The binder covers a mixed surface of helices and loops on an ArsR family transcriptional regulator from Pyrobaculum, where small nonpolar patches lie among amide and charged side chains. Nothing here has been assayed: the structures and all effects on binding are a model's predictions.

Target sequence: MARAKSATSLSDPRRAEILKLIEENGPLTQSQIAKAMGMTWGQVQWHLYVLERDRKVRRVVKDGVTYYVSANASIDLLLE

Starting antibody Fv: VH: EVQLVESGGGLVQPGGSLRLSCAASGFTISNTLMTWVRQAPGKGLEWVSVITSSGGTNYADSVKGRFTISRHNSKNTLFLQMNSLRAEDTAVYYCARRGRNSNRAVWGQGTTVTVSS VL: DIQMTQSPSSLSASVGDRVTITCRASQSIDNKLNWYQQKPGKAPKLLIFAASLLTTGAPSRFSGSGSGTDFTLTISSLQPEDFATYYCQQIDDSGKTTFGQGTKLEIK

The predicted pose of the binder on its target:
Amino acid sequence: MARAKSATSLSDPRRAEILKLIEENGPLTQSQIAKAMGMTWGQVQWHLYVLERDRKVRRVVKDGVTYYVSANASIDLLLE
Amino acid sequence: EVQLVESGGGLVQPGGSLRLSCAASGFTISNTLMTWVRQAPGKGLEWVSVITSSGGTNYADSVKGRFTISRHNSKNTLFLQMNSLRAEDTAVYYCARRGRNSNRAVWGQGTTVTVSS
Amino acid sequence: DIQMTQSPSSLSASVGDRVTITCRASQSIDNKLNWYQQKPGKAPKLLIFAASLLTTGAPSRFSGSGSGTDFTLTISSLQPEDFATYYCQQIDDSGKTTFGQGTKLEIK
Repeated sequence: MARAKSATSLSDPRRAEILKLIEENGPLTQSQIAKAMGMTWGQVQWHLYVLERDRKVRRVVKDGVTYYVSANASIDLLLE
Repeated sequence: EVQLVESGGGLVQPGGSLRLSCAASGFTISNTLMTWVRQAPGKGLEWVSVITSSGGTNYADSVKGRFTISRHNSKNTLFLQMNSLRAEDTAVYYCARRGRNSNRAVWGQGTTVTVSS
Repeated sequence: DIQMTQSPSSLSASVGDRVTITCRASQSIDNKLNWYQQKPGKAPKLLIFAASLLTTGAPSRFSGSGSGTDFTLTISSLQPEDFATYYCQQIDDSGKTTFGQGTKLEIK
């Protein structure tokens, strides 16, 4: 069976750092995360895919802009 | 729309008391970190007090023992009880939110407190 | 407690100039540094959070850099509406907050 654990959200230290950034500073766009991490947009895209798949972050669209928030973020903060 | 509206400022004599209110709309104050910040005329910003989402409080040394921060969750309102007021407490008082996981700081318009004989 | 020291305390510059304001923390605060802009008679407005992240709707000419103890706010091409006082701010894990003393920017 393929190892899902090698792609889990917190096994990669860079991905864990992205999650912490979103938890502390969200909501954040993909471009803001890329800037904060010193990563390309595409590198961040992969990490966000893994985090979202594993339900560590959620995607919220407001006024045509896509934001990432912690999966546990309150609904009030999402509506801001 | 997220909004904070302060009230309760005014003219008061030294040694007097005043209670400031900060009515919040568009978010639930018990989910966020709420703070009072003041600015004396012509001076910089000075942090006064904070209440965290868990209800923990902290105060600047200059106001400890005299000021009490509190909130009333069903009214969605933050308070600052100010006792034993001094001339150096004269300032515009702002309430502000900076949520634990929010990049959206929100400030009220401020309410003016003047402590003078 | 953490002390925040801004430099300079005031400065005059011309439209189009590159302006740099610095802030120094008395101990490491990682990237947990905010920059505020305040115009006369108005509440402060957040420009930069997490040392380098520009708030939505703030002009792209503003940028922040630094980590640890030394931080910089830069305006790449000064505009007339940038006349204001700028404050750095840190908030520790308990919610205690420290502002720098402010930098008043005047346009020549």

Binder residues carry H: or L: for the heavy or light chain and are numbered sequentially along each chain. Target residues have no prefix.

At the start, H:Arg97 forms a salt bridge with Glu80, H:Thr28 hydrogen-bonds to Asp76, and the tip of CDR-H3 bonds to the backbone of Gly26 and Pro27. The light chain rests on Asn25, Leu28, Gln32 and Ala36. Each step modifies the best design so far, called the current lead.

## Step 1: H:R97L/H:R104G

Predicted binding under H:R97L/H:R104G is impaired. Both CDR-H3 arginines meet Glu80, one through a salt bridge and one by packing, and without them the binder has no reliable placement. Removing positive charge beside a carboxylate is a plausible cause, though the two effects cannot be separated.

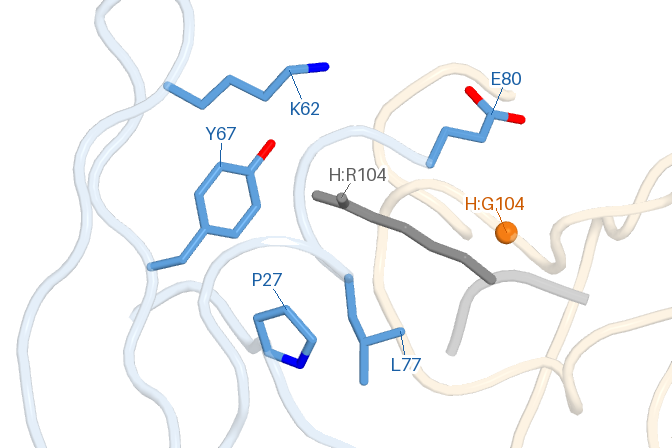
H:R104G near Pro27, Leu77 and Glu80, with the old side chain gray, the new residue orange and target residues blue. The close-ups each come from a single predicted structure, whose polar contacts are dashed; the text follows the consensus of the predictions, so the two can differ.

## Step 2: L:I91Y

L:I91Y retains the computed affinity of the current lead. The binder sits differently, but neither side chain makes a lasting target contact from this CDR-L3 position. The substitution is not kept.

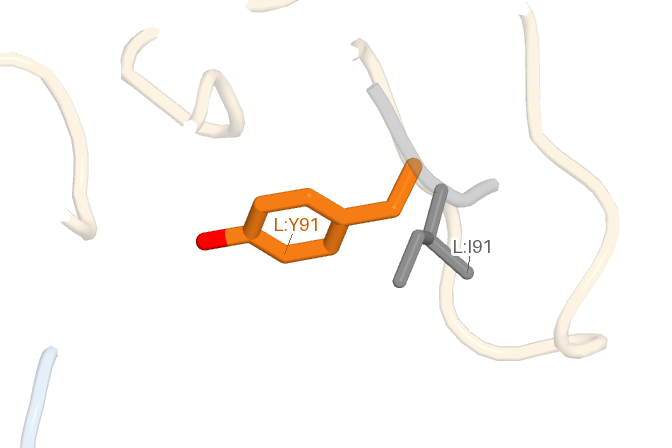
L:I91Y, with the old binder overlaid on the new pose and no target residue close enough to draw.

## Step 3: H:T32Y/H:S102G/H:N103K

The binder bearing H:T32Y/H:S102G/H:N103K is predicted to underperform the current lead. H:Thr32 in CDR-H1 has no stable partner, whereas H:Ser102 and H:Asn103 bond to the backbone of Gly26 and Pro27. The variant's position is uncertain; a flexible glycine beside a long lysine may unsettle the CDR-H3 tip.

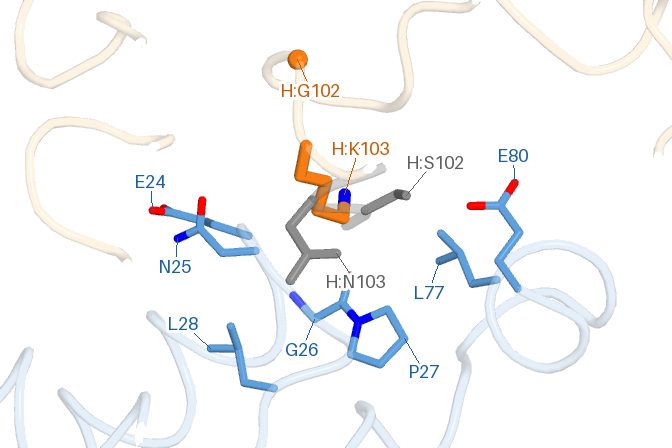
H:S102G/H:N103K beside Asn25, Gly26 and Pro27.

## Step 4: L:F49I

Once L:F49I is made, the binder is expected to grip more loosely than the current lead. The framework ring of L:Phe49 lies against Asn25 and Leu28, and with isoleucine no dependable pose emerges. A smaller, branched side chain probably cannot replace that broad, flat surface.

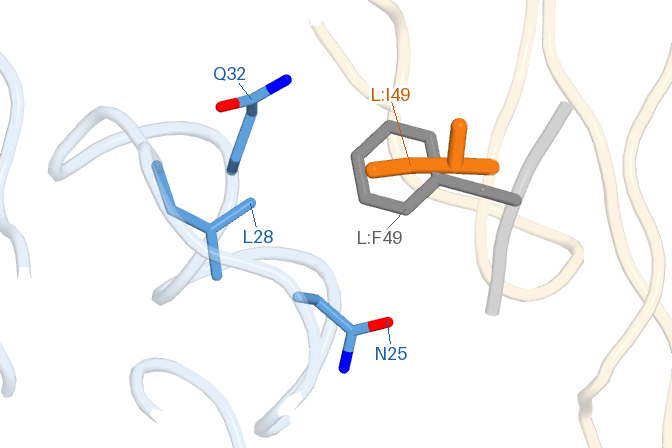
L:F49I with Asn25, Leu28 and Gln32.

## Step 5: H:N31D/H:N103G

With H:N31D/H:N103G in place, modelled engagement is worse than for the current lead. H:Asn31 in CDR-H1 only grazes Ser74 and Asp76, while H:Asn103 bonds to the Pro27 backbone. The new contacts are unresolved, but an acid near Asp76 or the missing amide at H:103 could be responsible.

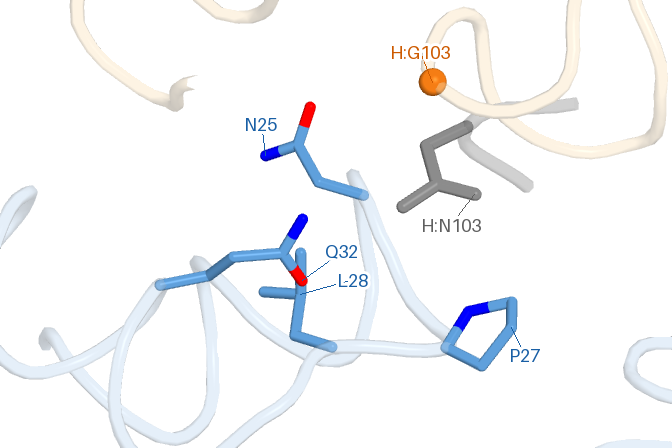
H:N103G near Asn25, Pro27 and Leu28.

## Step 6: H:R97K/H:N101D/H:R104Y

Binding under H:R97K/H:N101D/H:R104Y is predicted to suffer. Both arginines at Glu80 are replaced, and H:Asn101, which lies against Glu23 and Glu24, becomes acidic. The model cannot place this variant with confidence, so charge repulsion and poorer pairing with Glu80 remain inferences.

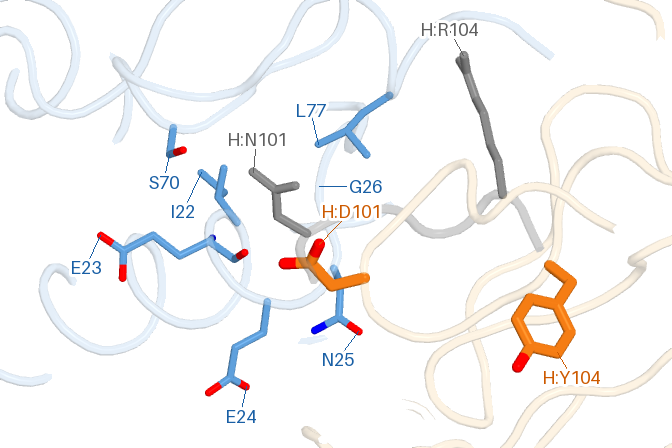
H:N101D/H:R104Y with Glu23, Glu24, Gly26 and Leu77.

## Step 7: L:S52R/L:L53R

L:S52R/L:L53R diminishes computed affinity relative to the current lead. In CDR-L2, L:Ser52 brushes Lys35 and L:Leu53 rests on Gln32 and Ala36. The variant has no well-defined pose, perhaps because it trades nonpolar packing for two positive charges near a lysine.

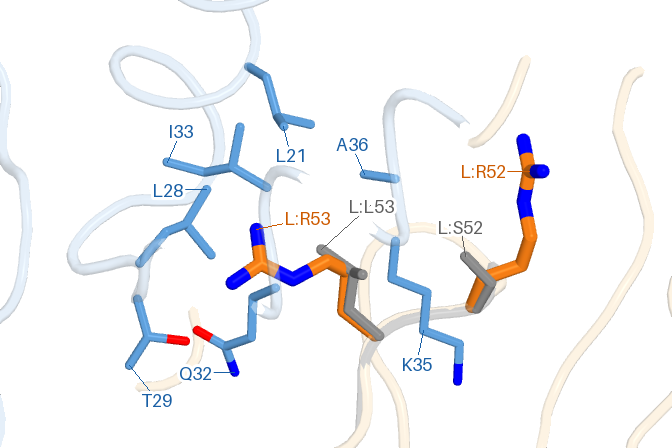
L:S52R/L:L53R overlaid on the earlier pose, beside Gln32, Lys35 and Ala36.

## Step 8: H:F27Y/H:T28Q/H:T32I

The binder bearing H:F27Y/H:T28Q/H:T32I falls short of the current lead in the prediction. Of these CDR-H1 residues, only H:Thr28 is firmly engaged, with two hydrogen bonds to Asp76. A longer glutamine may spoil that geometry, but the variant's placement is too uncertain to assign blame.

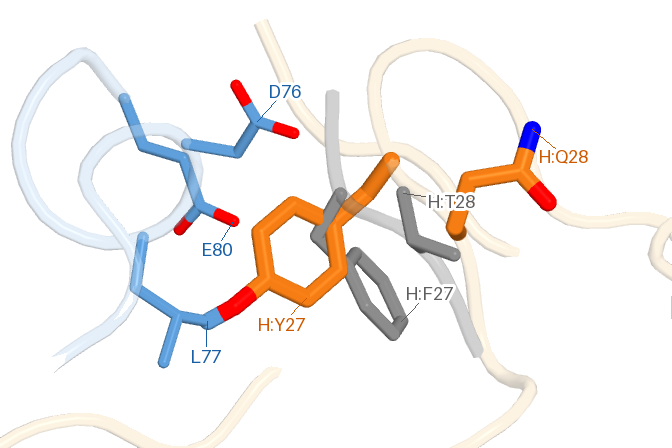
H:F27Y/H:T28Q near Asp76, Leu77 and Glu80.

## Step 9: L:N31I

Once L:N31I is made, the predicted grip is far tighter than the current lead's. L:Asn31 in CDR-L1 has no regular partner, but isoleucine packs against Ala36, a natural nonpolar match.

Elsewhere, L:Asp93 gains a salt bridge with Lys20 and L:Leu53 reaches Lys35. These gains apparently outweigh the approach of L:Lys32 to the like-charged Lys20 and the loss of backbone hydrogen bonds from H:Thr28 to Asp76 and L:Leu54 to Gln32. This design becomes the current lead.

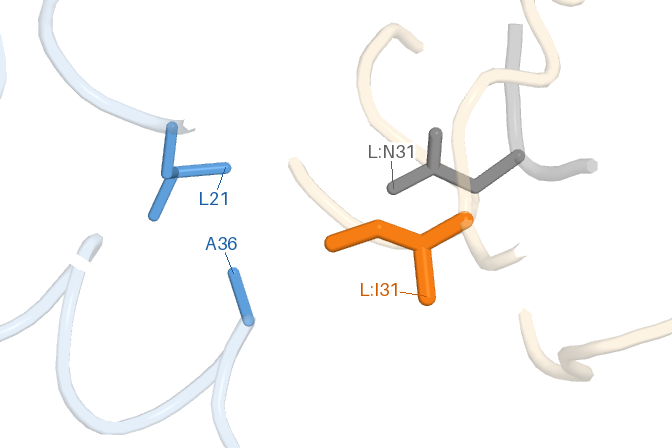
L:N31I with Leu21 and Ala36.

## Step 10: H:S102Q

With H:S102Q in place, modelled engagement is far worse than for the current lead. H:Ser102 now only skims Glu24, Asn25 and Gly26, and the glutamine variant finds no convincing pose. Such light contacts do not explain so large a loss.

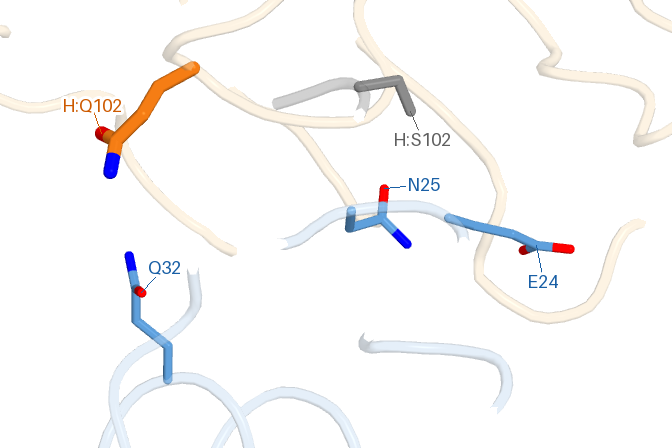
H:S102Q overlaid on the earlier pose, near Glu24, Asn25 and Gln32.

## Step 11: H:R100G/H:S102Q/L:K32R

Predicted binding under H:R100G/H:S102Q/L:K32R is improved. H:Gln102 now packs against Asn25 and forms a backbone-to-backbone hydrogen bond with it, while H:Asn101 gains contacts with Pro27 and the Leu77 backbone. Position H:100 remains marginal to the interface, and L:Arg32 keeps the lysine's salt bridge with Glu24.

The glutamine that is harmful alone is thus accepted in company. Glycine may give the loop room to accommodate it, although no variant isolates that effect. All three substitutions are carried forward.

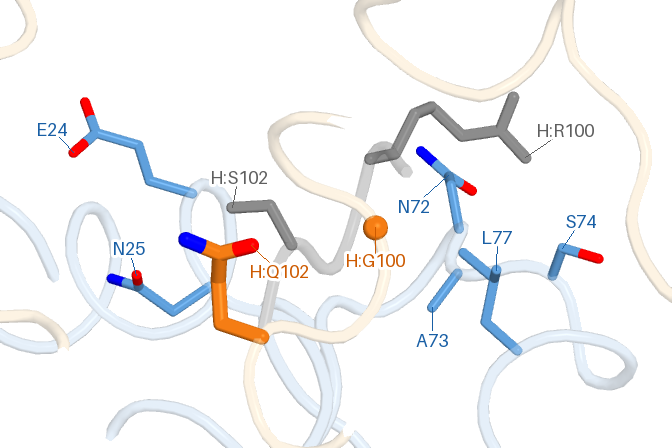
H:R100G/H:S102Q with Glu24, Asn25 and Leu77.

## Step 12: L:A50P

L:A50P leaves computed affinity far below the current lead's. L:Ala50 in CDR-L2 lightly touches Leu21 and Asn25, and proline packs against both. The added contact does not explain the loss; proline's rigid ring and missing backbone NH may strain the loop.

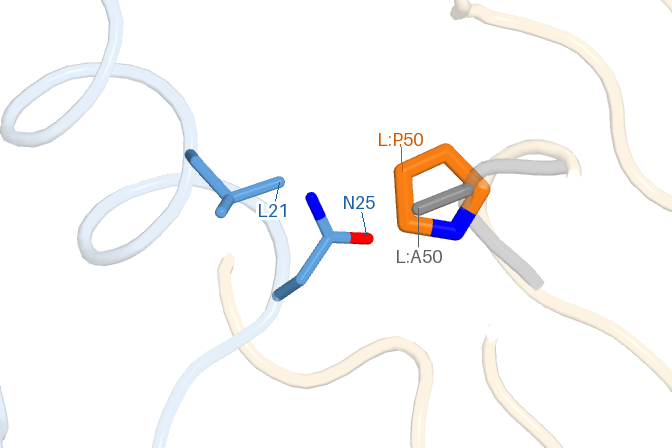
L:A50P beside Leu21 and Asn25.

## Step 13: H:T32L/H:G100M/L:R32H

The binder bearing H:T32L/H:G100M/L:R32H is predicted to trail the current lead by a wide margin. H:Met100 gains packing on Leu77, but H:Leu32 loses the contact that threonine now makes there, and H:Asn101 leaves Pro27. L:His32 rests on Lys20 and offers Glu24 a hydrogen bond in place of a salt bridge. Weaker charge pairing and a stiffer CDR-H3 could both contribute.

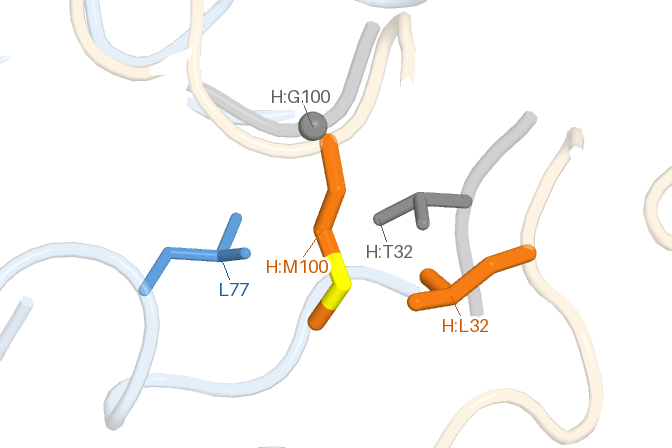
H:T32L/H:G100M around Leu77.

## Step 14: H:F27R/H:Q102P

Once H:F27R/H:Q102P is made, the expected grip is about as tight as the current lead's. H:Arg27 forms a salt bridge with Glu80, which phenylalanine hardly reaches, and H:Arg98 gains a hydrogen bond to Asn25. H:Pro102 still packs against Asn25 but loses the backbone bond, while H:Val2 leaves Glu80 and H:Thr32 leaves Leu77. Gains and losses seem to cancel, and the pair is not kept.

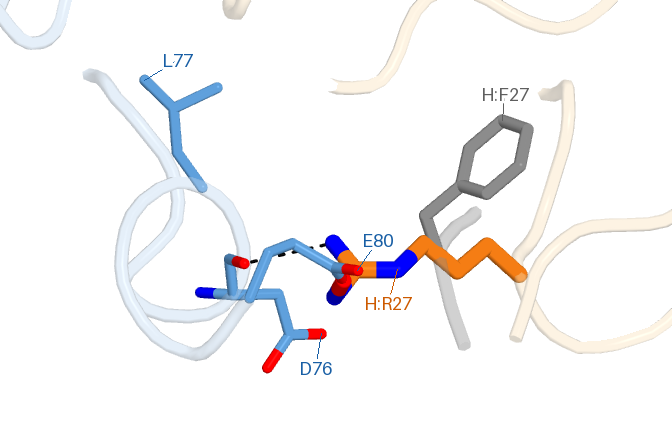
H:F27R with Asp76, Leu77 and Glu80.

## Step 15: L:D30S/L:I91Y

With L:D30S/L:I91Y in place, modelled engagement is better than for the current lead. Unlike isoleucine, L:Tyr91 reaches the target, packing against Glu24 and hydrogen-bonding to Asn25, as suits a ring tipped with a hydroxyl. Position L:30 makes no lasting contact in either form. H:Arg104 takes over from H:Asn101 in bonding to the Leu77 backbone, and H:Thr32 and H:Gln102 lose packing contacts.

Since L:I91Y alone is neutral in step 2, any benefit probably depends on L:Ser30 or the intervening changes. Both substitutions are kept.

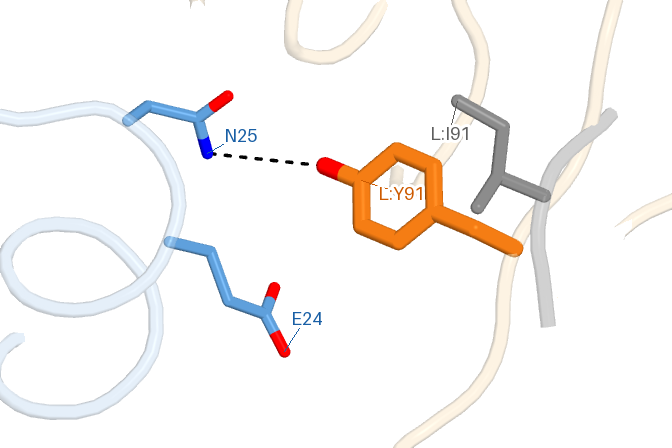
L:I91Y beside Glu24 and Asn25.

## Step 16: H:R97Y

Predicted binding under H:R97Y is impaired. The salt bridge with Glu80 disappears, and tyrosine merely brushes Leu77. This single substitution supports what steps 1 and 6 only suggest, that arginine here is a valuable partner for Glu80.

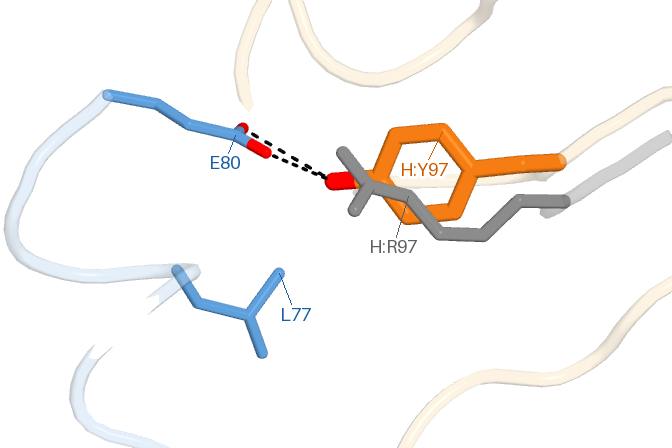
H:R97Y with Leu77 and Glu80.

## Step 17: L:I29V

L:I29V retains the current lead's computed affinity. Neither CDR-L1 side chain contacts the target consistently. H:Arg104 loses its bond to Leu77 and its packing against Glu80 at no evident cost, and the substitution is not kept.

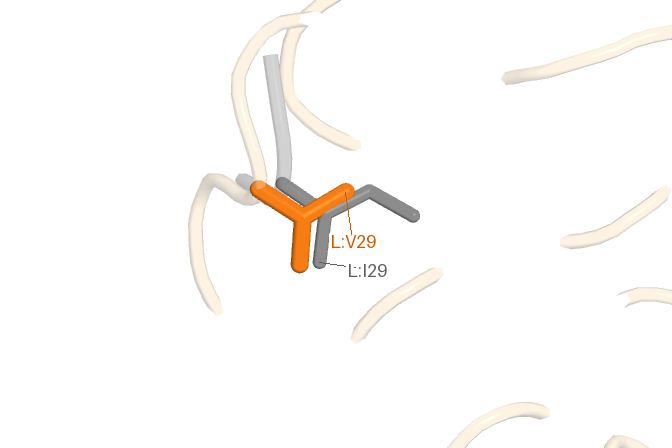
L:I29V, with no target residue near enough to show.

## The resulting design

The best design comes from step 15 and is predicted to bind far better than the start, with a confidently modelled interface. It carries H:R100G/H:S102Q and L:D30S/L:N31I/L:K32R/L:I91Y.

Final sequence: VH: EVQLVESGGGLVQPGGSLRLSCAASGFTISNTLMTWVRQAPGKGLEWVSVITSSGGTNYADSVKGRFTISRHNSKNTLFLQMNSLRAEDTAVYYCARRGGNQNRAVWGQGTTVTVSS VL: DIQMTQSPSSLSASVGDRVTITCRASQSISIRLNWYQQKPGKAPKLLIFAASLLTTGAPSRFSGSGSGTDFTLTISSLQPEDFATYYCQQYDDSGKTTFGQGTKLEIK

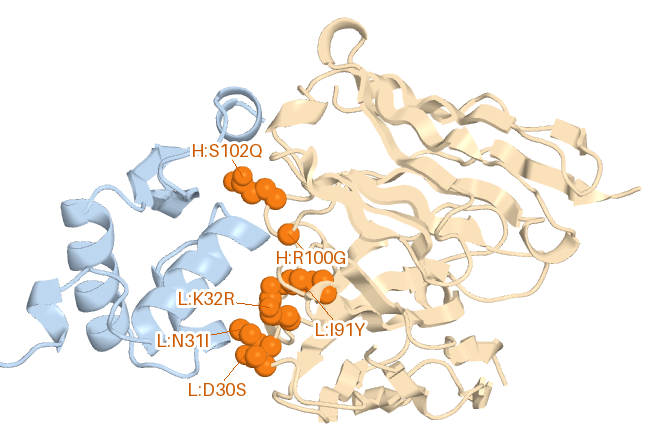
The final complex, with the target pale blue, the binder pale orange and side chains that differ from the start as orange spheres.

At the target's acidic end, the predictions favor H:Arg97 and H:Arg104 paired with Glu80, and the small, polar H:Thr28 bonded to Asp76. Around Ala36 they favor aliphatic side chains at L:31 and L:53, with L:Ile31 giving the clearest single gain. Across Glu24, Asn25 and Leu28 they favor the aromatic rings of L:Phe49 and, in this background, L:Tyr91. Complementary charges complete the site, with a basic residue at L:32 for Glu24 and L:Asp93 for Lys20.

The CDR-H3 tip is best treated as a unit: H:Gly100 accompanies H:Asn101 on Pro27 and H:Gln102, which rests on Tyr67 in the final model. The predictions disfavor proline at L:50, isoleucine at L:49, loss of H:Arg97, and H:Gln102 introduced alone. More tentatively, because the evidence comes from combined substitutions, they argue against adding acids beside Glu24 or Asp76 and arginines beside Lys35.